Substitutions in a nanobody against a Pyxidicoccus RelE family toxin

The target is a type II toxin-antitoxin system RelE family toxin from Pyxidicoccus.

Target sequence: MHPGRIFISQSAEFQLKRLPEDVRLHIETHLENLAAALEQGSPEQLLARLQREDDGFVANVGAALIFFSVDANLRALTVQRLVQVDVQQGGSSR

Starting nanobody: EVQLVESGGGLVQPGGSLRLSCAASGSTFSVSVMAWYRQAPGKGRELVAGIARSGRTRYADSVKGRFTISRDNAKNTLYLQMNSLRPEDTAVYYCAFGTDSLTKASWYSYWGQGTLVTVSS

Here is the predicted structure of the unmutated complex.
């Protein structure tokens, strides 16, 4: 079973490339998990569980906020931008 | 709640091999990323390798081609095969697990106690 479509805006792609490799792995994995849920399940039920922000959605991945939109017909998500809230490396411990 | 226990560390000569294991107990339904970190004396902790639930991996440049990370989802166990070991690989190795419940994800919420690897002639 393949995950659904994940599109990444130019701004978000630039932000991702600047993150530490482990932080980026976690973010990409979360996006893969969301896309799989969107592809395999009801988009309406998934969207009802997600946190809304402005015209789209926001997800917390550690100390990073990921802003994205969902096209329920195409079963696709588009990452619009990322915001790292608290730490230089986000989520790295000890 | 997840508890992690590393094993497989020890003393090995340069060029040798070791296989590290990390066994998880407790609920692992939300585990998404597993990783090995290491910390050499007097140095900061650094990523060695990570593996996503999908099987996608990332490696530090210093270990690429020599180390292999793998996971057994049925046994909730993380492995690190370390080949062609060098003295600079000497460190305490930690396993770490991140979680993802679709509405929230956190990286490396759970850490093991560490297992010492010493590479010395």
């Amino acid at each position: 079973m393949h995950p659904g479509r994940i599109f990444i805006s130019q701004s978000a792609e630039f932000q991702l490339k600047r993150l530490p490799e482990d932080v980026r792995l976690h973010i990409e994995t979360h996006l893969e998990n969301l896309a799989a849920a969107l592809e395999q399940g009801s988009p309406e039920q998934l969207l009802a569980r997600l946190q809304r922000e402005d015209d789209g959605f926001v997800a917390n991945v550690g100390a990073a906020l990921i802003f994205f939109s969902v096209d329920a017909n195409l079963r696709a998500l588009t990452v619009q931008r990322l915001v790292q809230v608290d730490v230089q490396q986000g989520g790295s411990s000890r | 709640e997840v508890q992690l226990v590393e094993s497989g560390g020890g003393l090995v000569q340069p060029g040798g091999s070791l296989r590290l294991s990390c066994a998880a107990s407790g609920s692992t339904f939300s585990v998404s990323v597993m990783a090995w970190y290491r910390q050499a004396p007097g140095k900061g902790r650094e990523l060695v390798a990570g593996i996503a639930r999908s099987g996608r991996t990332r490696y530090a440049d210093s270990v690429k081609g020599r180390f292999t990370i793998s996971r057994d989802n049925a046994k909730n166990t993380l492995y690190l095969q370390m080949n062609s070991l060098r003295p600079e690989d000497t460190a305490v190795y930690y396993c770490a697990f991140g979680t993802d419940s679709l509405t929230k994800a956190s990286w490396y919420s759970y850490w093991g106690q560490g297992t010492l690897v010493t590479v010395s002639s």

All structures and substitution effects here are computed predictions, not measurements.

Round 1 changes the nanobody's serine 32 to leucine, arginine 56 to threonine and tyrosine 108 to leucine. Ser32 grazes target Thr29 and Asn33, Arg56 forms salt bridges with target Glu28 and Glu32, and Tyr108 rests against target Asp22 and His26. The predicted effect on binding is unfavorable, so the start remains the working design. No reliable pose emerges, but threonine cannot replace arginine's charge, a plausible cost.

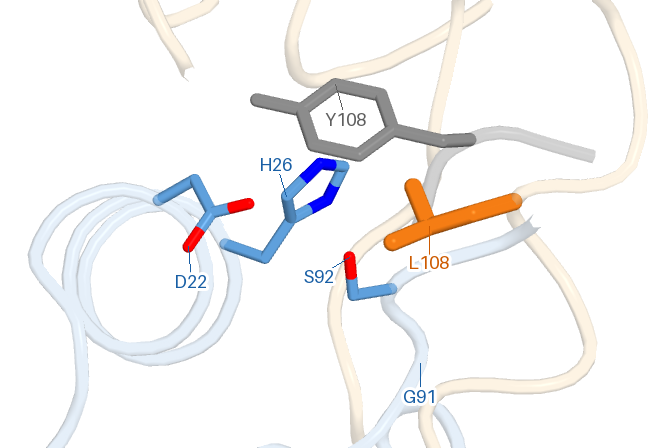
Tyrosine 108 to leucine near target Asp22 and His26, with the old side chain gray, the new one orange and target residues blue. Each close-up shows one of several predicted models, with close polar atoms joined by dashes; a bond that most other predictions lack is treated as absent in the text.

Round 2 changes alanine 52 to glycine, aspartate 100 to asparagine, alanine 105 to threonine and tyrosine 108 to phenylalanine. On the target, Ala52 touches Thr29, Asp100 hydrogen-bonds to His30 and Asn33, and Ala105 meets His30 and Val61. Grafting these onto the working design loosens its predicted grip. The pose is uncertain, though neutralizing Asp100 may weaken its hydrogen bonds.

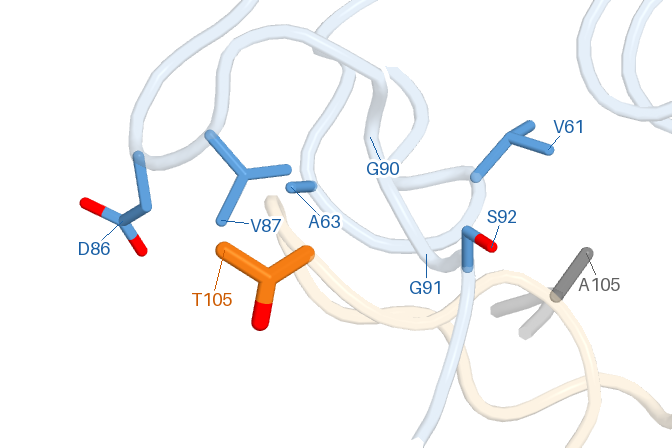
Alanine 105 to threonine near target Val61 and Ala63.

Round 3 changes valine 33 to leucine, arginine 53 to threonine, arginine 56 to asparagine and alanine 105 to isoleucine. Val33 lies against target Leu25, His26 and Thr29, while Arg53 brushes target Asn33. Relative to the working design, predicted binding deteriorates. The new contacts are unresolved, but losing Arg56's salt bridges is again a possible cause.

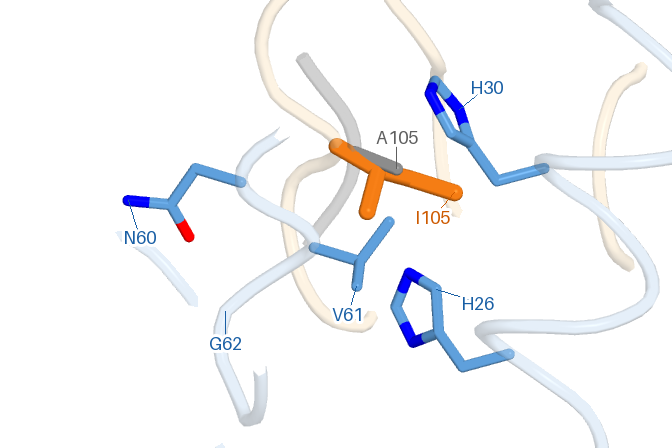
Alanine 105 to isoleucine near target His30, Asn60 and Val61.

Round 4 changes aspartate 100 to proline, leucine 102 to isoleucine and alanine 105 to arginine. Leu102 sits against target Asn33, Leu34 and Ala37, beside Asp100's hydrogen bonds. The set weakens the modelled association. No dependable pose results; proline cannot make those bonds and may distort CDR3, the third binding loop.

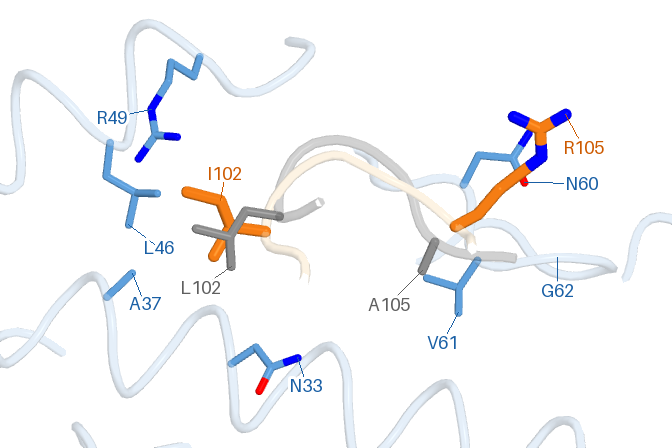
Leucine 102 to isoleucine and alanine 105 to arginine near target Asn33, Ala37 and Asn60.

Round 5 changes alanine 52 to methionine, arginine 58 to leucine and leucine 102 to valine. Arg58 touches target Leu25 and pairs with target Glu21 and Glu28, but also lies near the target's positive Arg24. With these substitutions, the predicted interaction is greatly reinforced, and this becomes the working design.

Met52 reaches beyond target Thr29 to Leu25, Glu28 and Glu32. Leu58 fits against target Glu21, Arg24 and Leu25, and Val102 against target Leu34 and Leu46. Elsewhere, binder Leu47 gains contact with target Leu25, while Ala105 loses backbone hydrogen bonds to target Asn60 and Gly62. Broader packing and relief of charge repulsion probably outweigh the lost bonds, although no substitution can be credited alone.

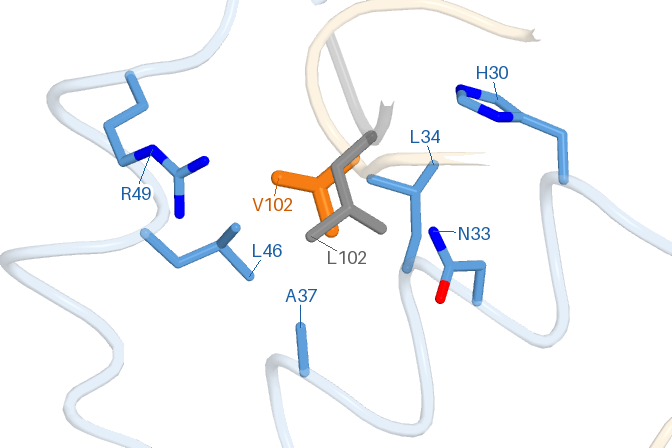
Leucine 102 to valine near target Leu34 and Leu46.

Round 6 changes serine 32 to asparagine, leucine 58 to arginine, valine 102 to phenylalanine and threonine 103 to asparagine. Leu58 and Val102 hold the contacts just described, and Thr103 leans on target Arg49. The computed verdict is strongly unfavorable. Without a trustworthy pose, renewed repulsion from target Arg24 and crowding by phenylalanine are only possibilities.

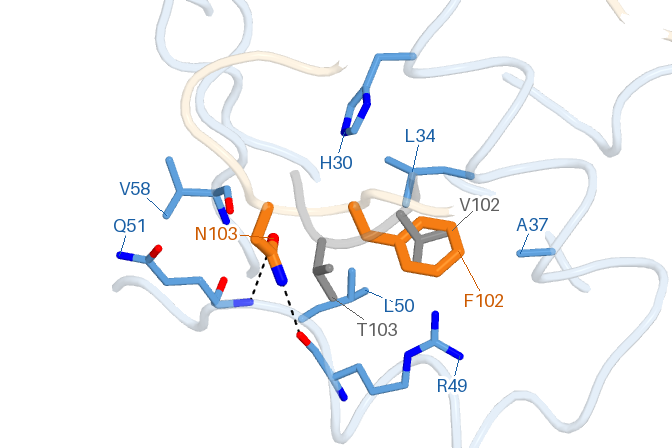
Valine 102 to phenylalanine and threonine 103 to asparagine near target Leu34 and Arg49.

Round 7 changes tyrosine 59 to histidine, alanine 105 to asparagine, tyrosine 108 to serine and serine 109 to alanine. On the target, Tyr59 skims Glu21, Ala105 meets His30 and Val61, and Tyr108 touches His26; the binder's Ser109 has no steady partner. Adding these improves the predicted grip, and all four join the working design.

Asn105 now lies against target Asn60, while His59, Ser108 and Ala109 make no lasting contact. Binder Ser32 gains a hydrogen bond to target Asn33 and Trp107 reaches target Thr29, although Met52 loses target Leu25. The benefit may come indirectly, from the loops settling differently. The ring at binder position 108 appears dispensable in this setting.

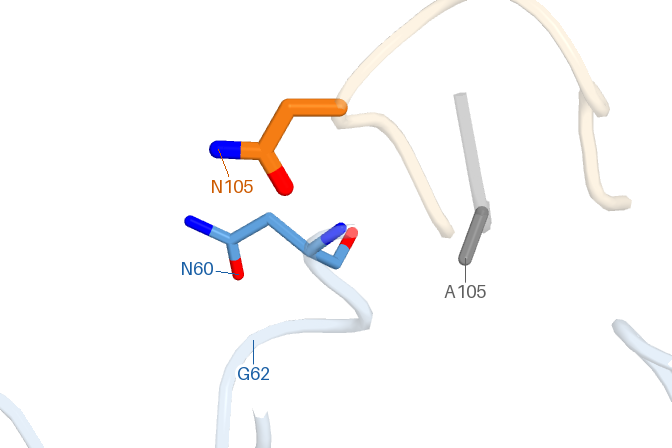
Alanine 105 to asparagine near target Asn60 and Gly62.

Round 8 changes alanine 35 to valine, arginine 56 to valine, leucine 58 to lysine and asparagine 105 to aspartate. Ala35 grazes target Leu25, Arg56 bridges to target Glu28 and Glu32, and Leu58 covers target Arg24 and Leu25. Predicted binding deteriorates sharply. The pose is unresolved, but the set removes a positive charge beside glutamates and adds one beside an arginine, both likely mismatches.

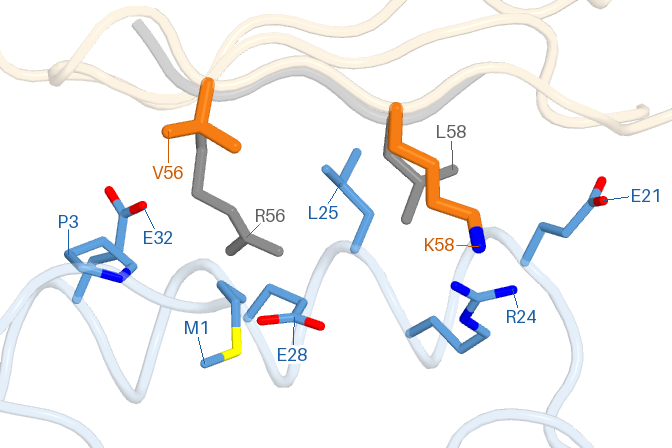
Arginine 56 to valine and leucine 58 to lysine near target Arg24, Glu28 and Glu32.

Round 9 changes valine 33 to histidine, methionine 52 to tyrosine, aspartate 100 to methionine and tryptophan 107 to serine. Val33, Met52 and Trp107 surround target Thr29, and Asp100 bonds to target His30 and Asn33. Relative to the working design, the modelled association is much weaker. The nanobody shifts, and none of the new residues finds a steady partner, suggesting that the central fit is disrupted.

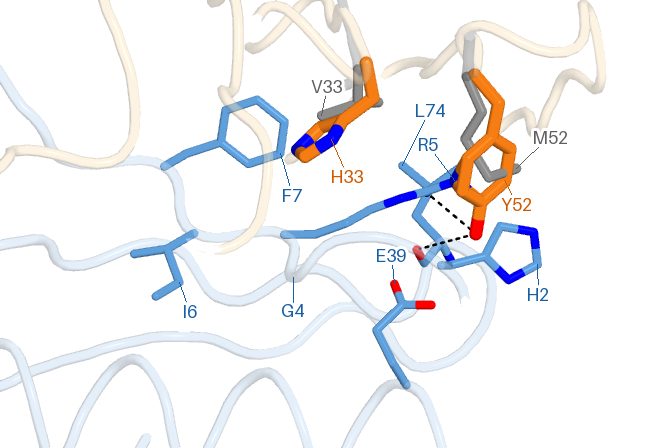
Methionine 52 to tyrosine and valine 33 to histidine, with target His2, Arg5 and Phe7.

Round 10 changes serine 32 to glutamate, arginine 56 to tyrosine, leucine 58 to phenylalanine and tryptophan 107 to alanine. Ser32 bonds to target Asn33, and Trp107 covers target His26 and Thr29. These substitutions severely undermine the predicted interaction. No clear pose forms; losing both the broad tryptophan ring and Arg56's charge is a likely explanation.

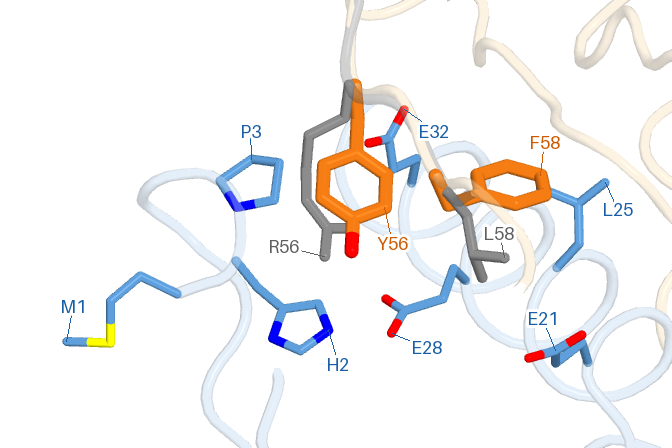
Arginine 56 to tyrosine and leucine 58 to phenylalanine near target Leu25, Glu28 and Glu32.

Round 11 changes serine 32 to tyrosine, arginine 53 to proline and serine 101 to threonine. Ser32 has its bond to target Asn33, whereas Arg53 and Ser101 only brush target Glu32 and His30, respectively. The prediction is strongly unfavorable. With no reliable pose, contacts cannot explain it, though tyrosine may be too bulky or proline may bend CDR2.

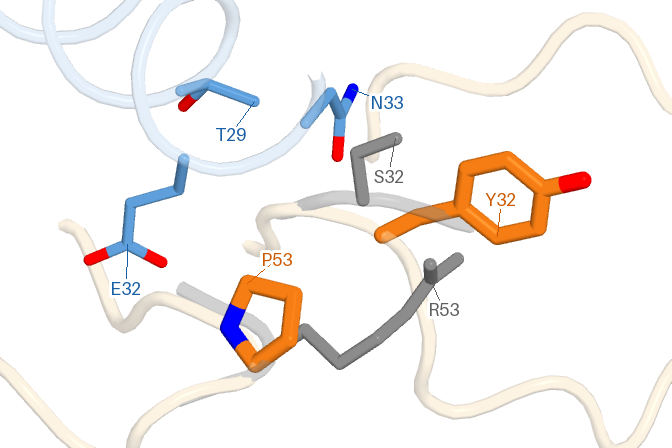
Serine 32 to tyrosine and arginine 53 to proline near target Thr29, Glu32 and Asn33.

Round 12 changes serine 54 to threonine, serine 101 to phenylalanine, threonine 103 to valine and tryptophan 107 to leucine. Ser54 hydrogen-bonds to target Glu32, and Thr103 to target Arg49. Grafting these in greatly loosens the predicted grip. The arrangement is uncertain, but valine lacks threonine's hydroxyl and leucine offers less surface than tryptophan, either of which could matter.

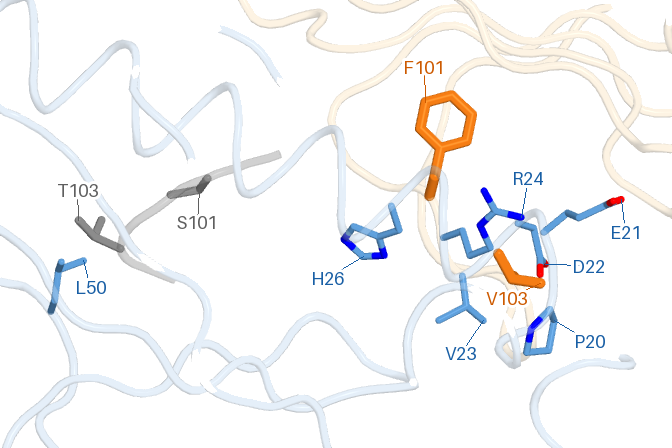
Threonine 103 to valine and serine 101 to phenylalanine, with target Asp22, His26 and Leu50.

Round 13 changes leucine 58 to arginine, valine 102 to leucine, asparagine 105 to alanine and alanine 109 to serine, all returns to starting residues. On the target, Leu58 touches Arg24 and Leu25, Val102 touches Asn33 and Leu34, and Asn105 touches Asn60. Expected binding falls steeply. No firm pose appears, and the result suggests that Met52 needs support from at least one of the replaced residues.

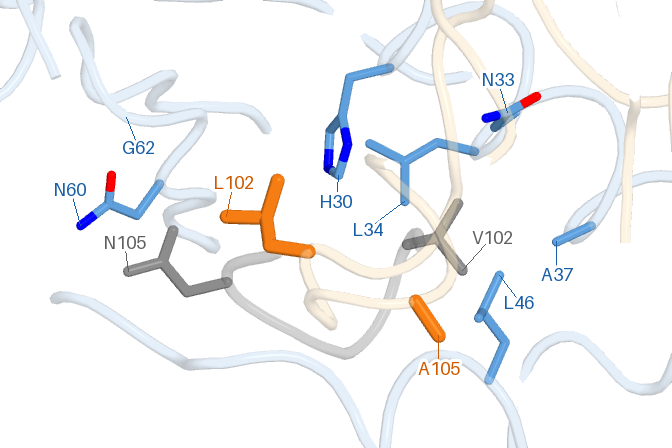
Valine 102 to leucine and asparagine 105 to alanine near target Leu34 and Asn60.

Round 14 changes serine 32 to arginine, glycine 50 to alanine, serine 54 to asparagine and aspartate 100 to glutamate. Gly50 skims target Leu25, and the others supply hydrogen bonds to target His30, Glu32 and Asn33. The set greatly weakens the computed association. New contacts are unclear, but longer side chains may overshoot partners that short ones reach neatly.

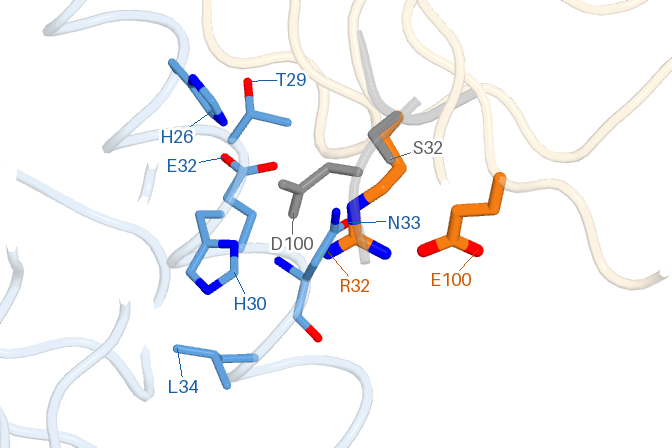
Aspartate 100 to glutamate and serine 32 to arginine near target His30 and Asn33.

Round 15 changes valine 33 to tyrosine, glycine 50 to threonine and threonine 103 to glycine. Val33 and Gly50 face target Leu25, while Thr103 holds target Arg49. The modelled interaction is badly undermined. No convincing pose remains, perhaps because added bulk crowds target Leu25 while glycine gives up threonine's side-chain contact.

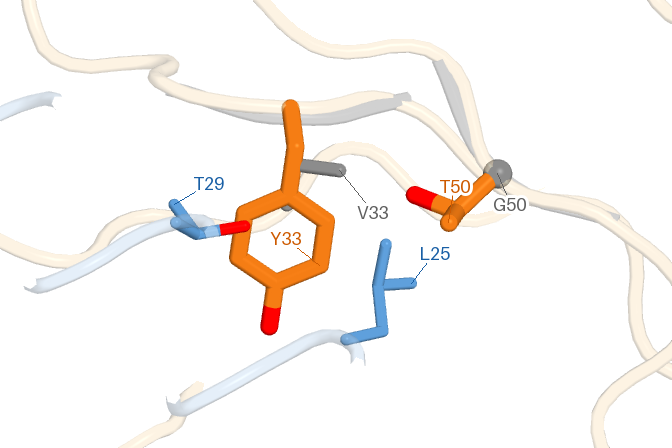
Valine 33 to tyrosine and glycine 50 to threonine near target Leu25 and Thr29.

Round 16 changes glycine 50 to serine, aspartate 100 to glutamate and threonine 103 to valine. Asp100 bonds to target His30 and Asn33, and Thr103 to target Arg49. The predicted effect is strongly unfavorable, and the pose is unresolved. Glutamate preserves charge and valine preserves shape, yet neither need preserve a hydrogen bond, which may explain the loss.

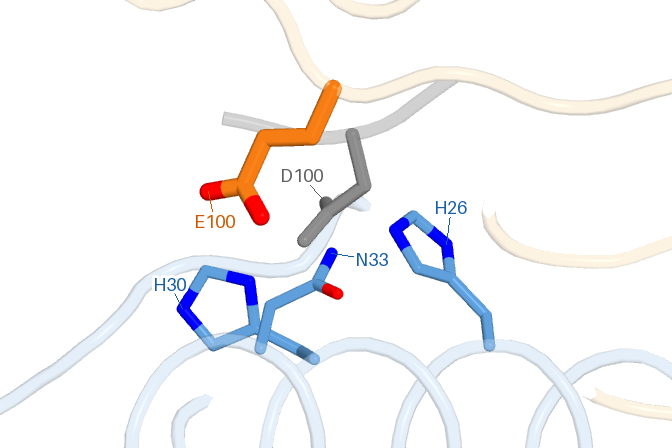
Aspartate 100 to glutamate near target His26, His30 and Asn33.

Round 17 changes serine 30 to glycine, methionine 52 to phenylalanine, valine 102 to isoleucine and asparagine 105 to arginine. Ser30 has no steady partner, while Met52 spans target Glu28, Thr29 and Glu32. These substitutions leave the predicted grip far looser. The pose moves, Phe52 keeps only target Thr29, and Ile102 and Arg105 lack stable contacts. A rigid ring may follow this surface less well than flexible methionine.

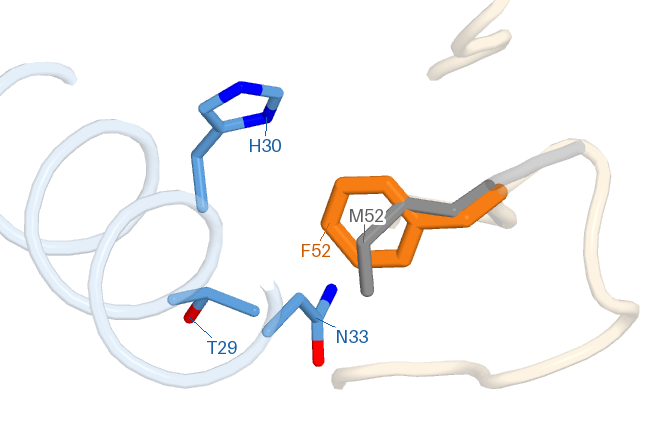
Methionine 52 to phenylalanine near target Thr29, His30 and Asn33.

Round 18 changes valine 33 to arginine, alanine 35 to valine, arginine 53 to asparagine and tryptophan 107 to asparagine. Val33 and Trp107 together cover target Leu25, His26 and Thr29. Against the working design, predicted binding deteriorates greatly. There is no dependable pose, but polar replacements probably suit this packed patch poorly.

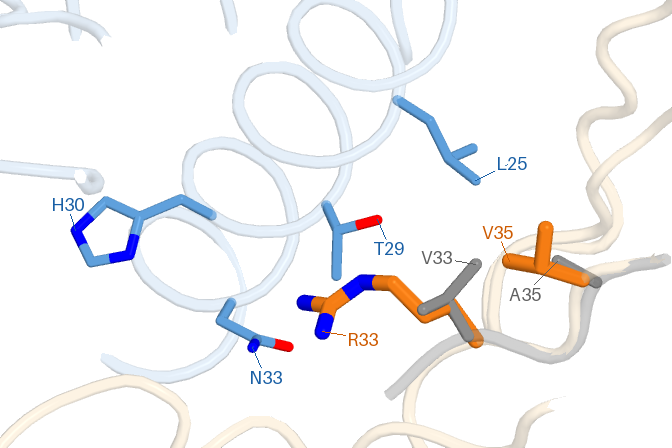
Valine 33 to arginine and alanine 35 to valine near target Leu25 and Thr29.

The best design overall comes from round 7 and carries Met52, Leu58, His59, Val102, Asn105, Ser108 and Ala109. It is predicted to bind far better than the start, with moderate confidence in its interface.

Final nanobody: EVQLVESGGGLVQPGGSLRLSCAASGSTFSVSVMAWYRQAPGKGRELVAGIMRSGRTLHADSVKGRFTISRDNAKNTLYLQMNSLRPEDTAVYYCAFGTDSVTKNSWSAYWGQGTLVTVSS

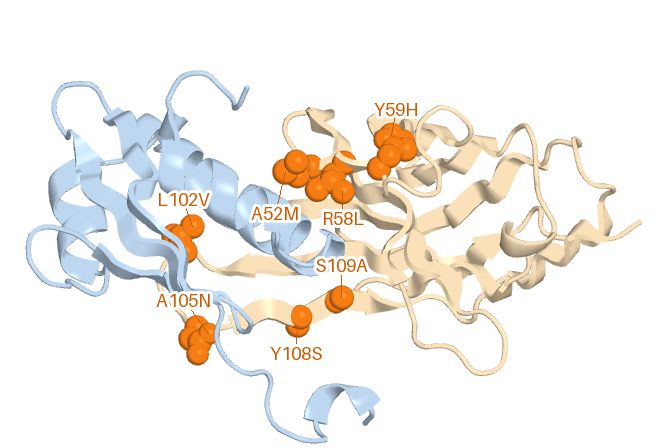
The final complex, with the target pale blue, the binder pale orange and side chains that differ from the start as orange spheres.

The predictions favor a binder that covers the target's helix from Glu21 to Leu34. Its packing comes from compact Val33 at target Leu25 and Thr29, broad Trp107 at target His26 and Thr29, flexible Met52 along target Glu28 to Glu32, uncharged Leu58 beside target Arg24, and small Val102 at target Leu34. The binder's framework residues Tyr37 and Leu47 cover target Asp22.

Around this packing, the predictions favor positive Arg56 facing target Glu28 and Glu32, along with short polar side chains: Ser32 at target Asn33, Ser54 at target Glu32, Asp100 at target His30 and Asn33, Thr103 at target Arg49 and Asn105 at target Asn60. They disfavor sets that put positive charge at binder position 58, rings at 52, extra bulk at 32, 33 or 50, or a smaller residue at 107, as well as sets that replace Arg56, Asp100 or Thr103. Because every round changes several residues, each of these preferences is an inference from combinations.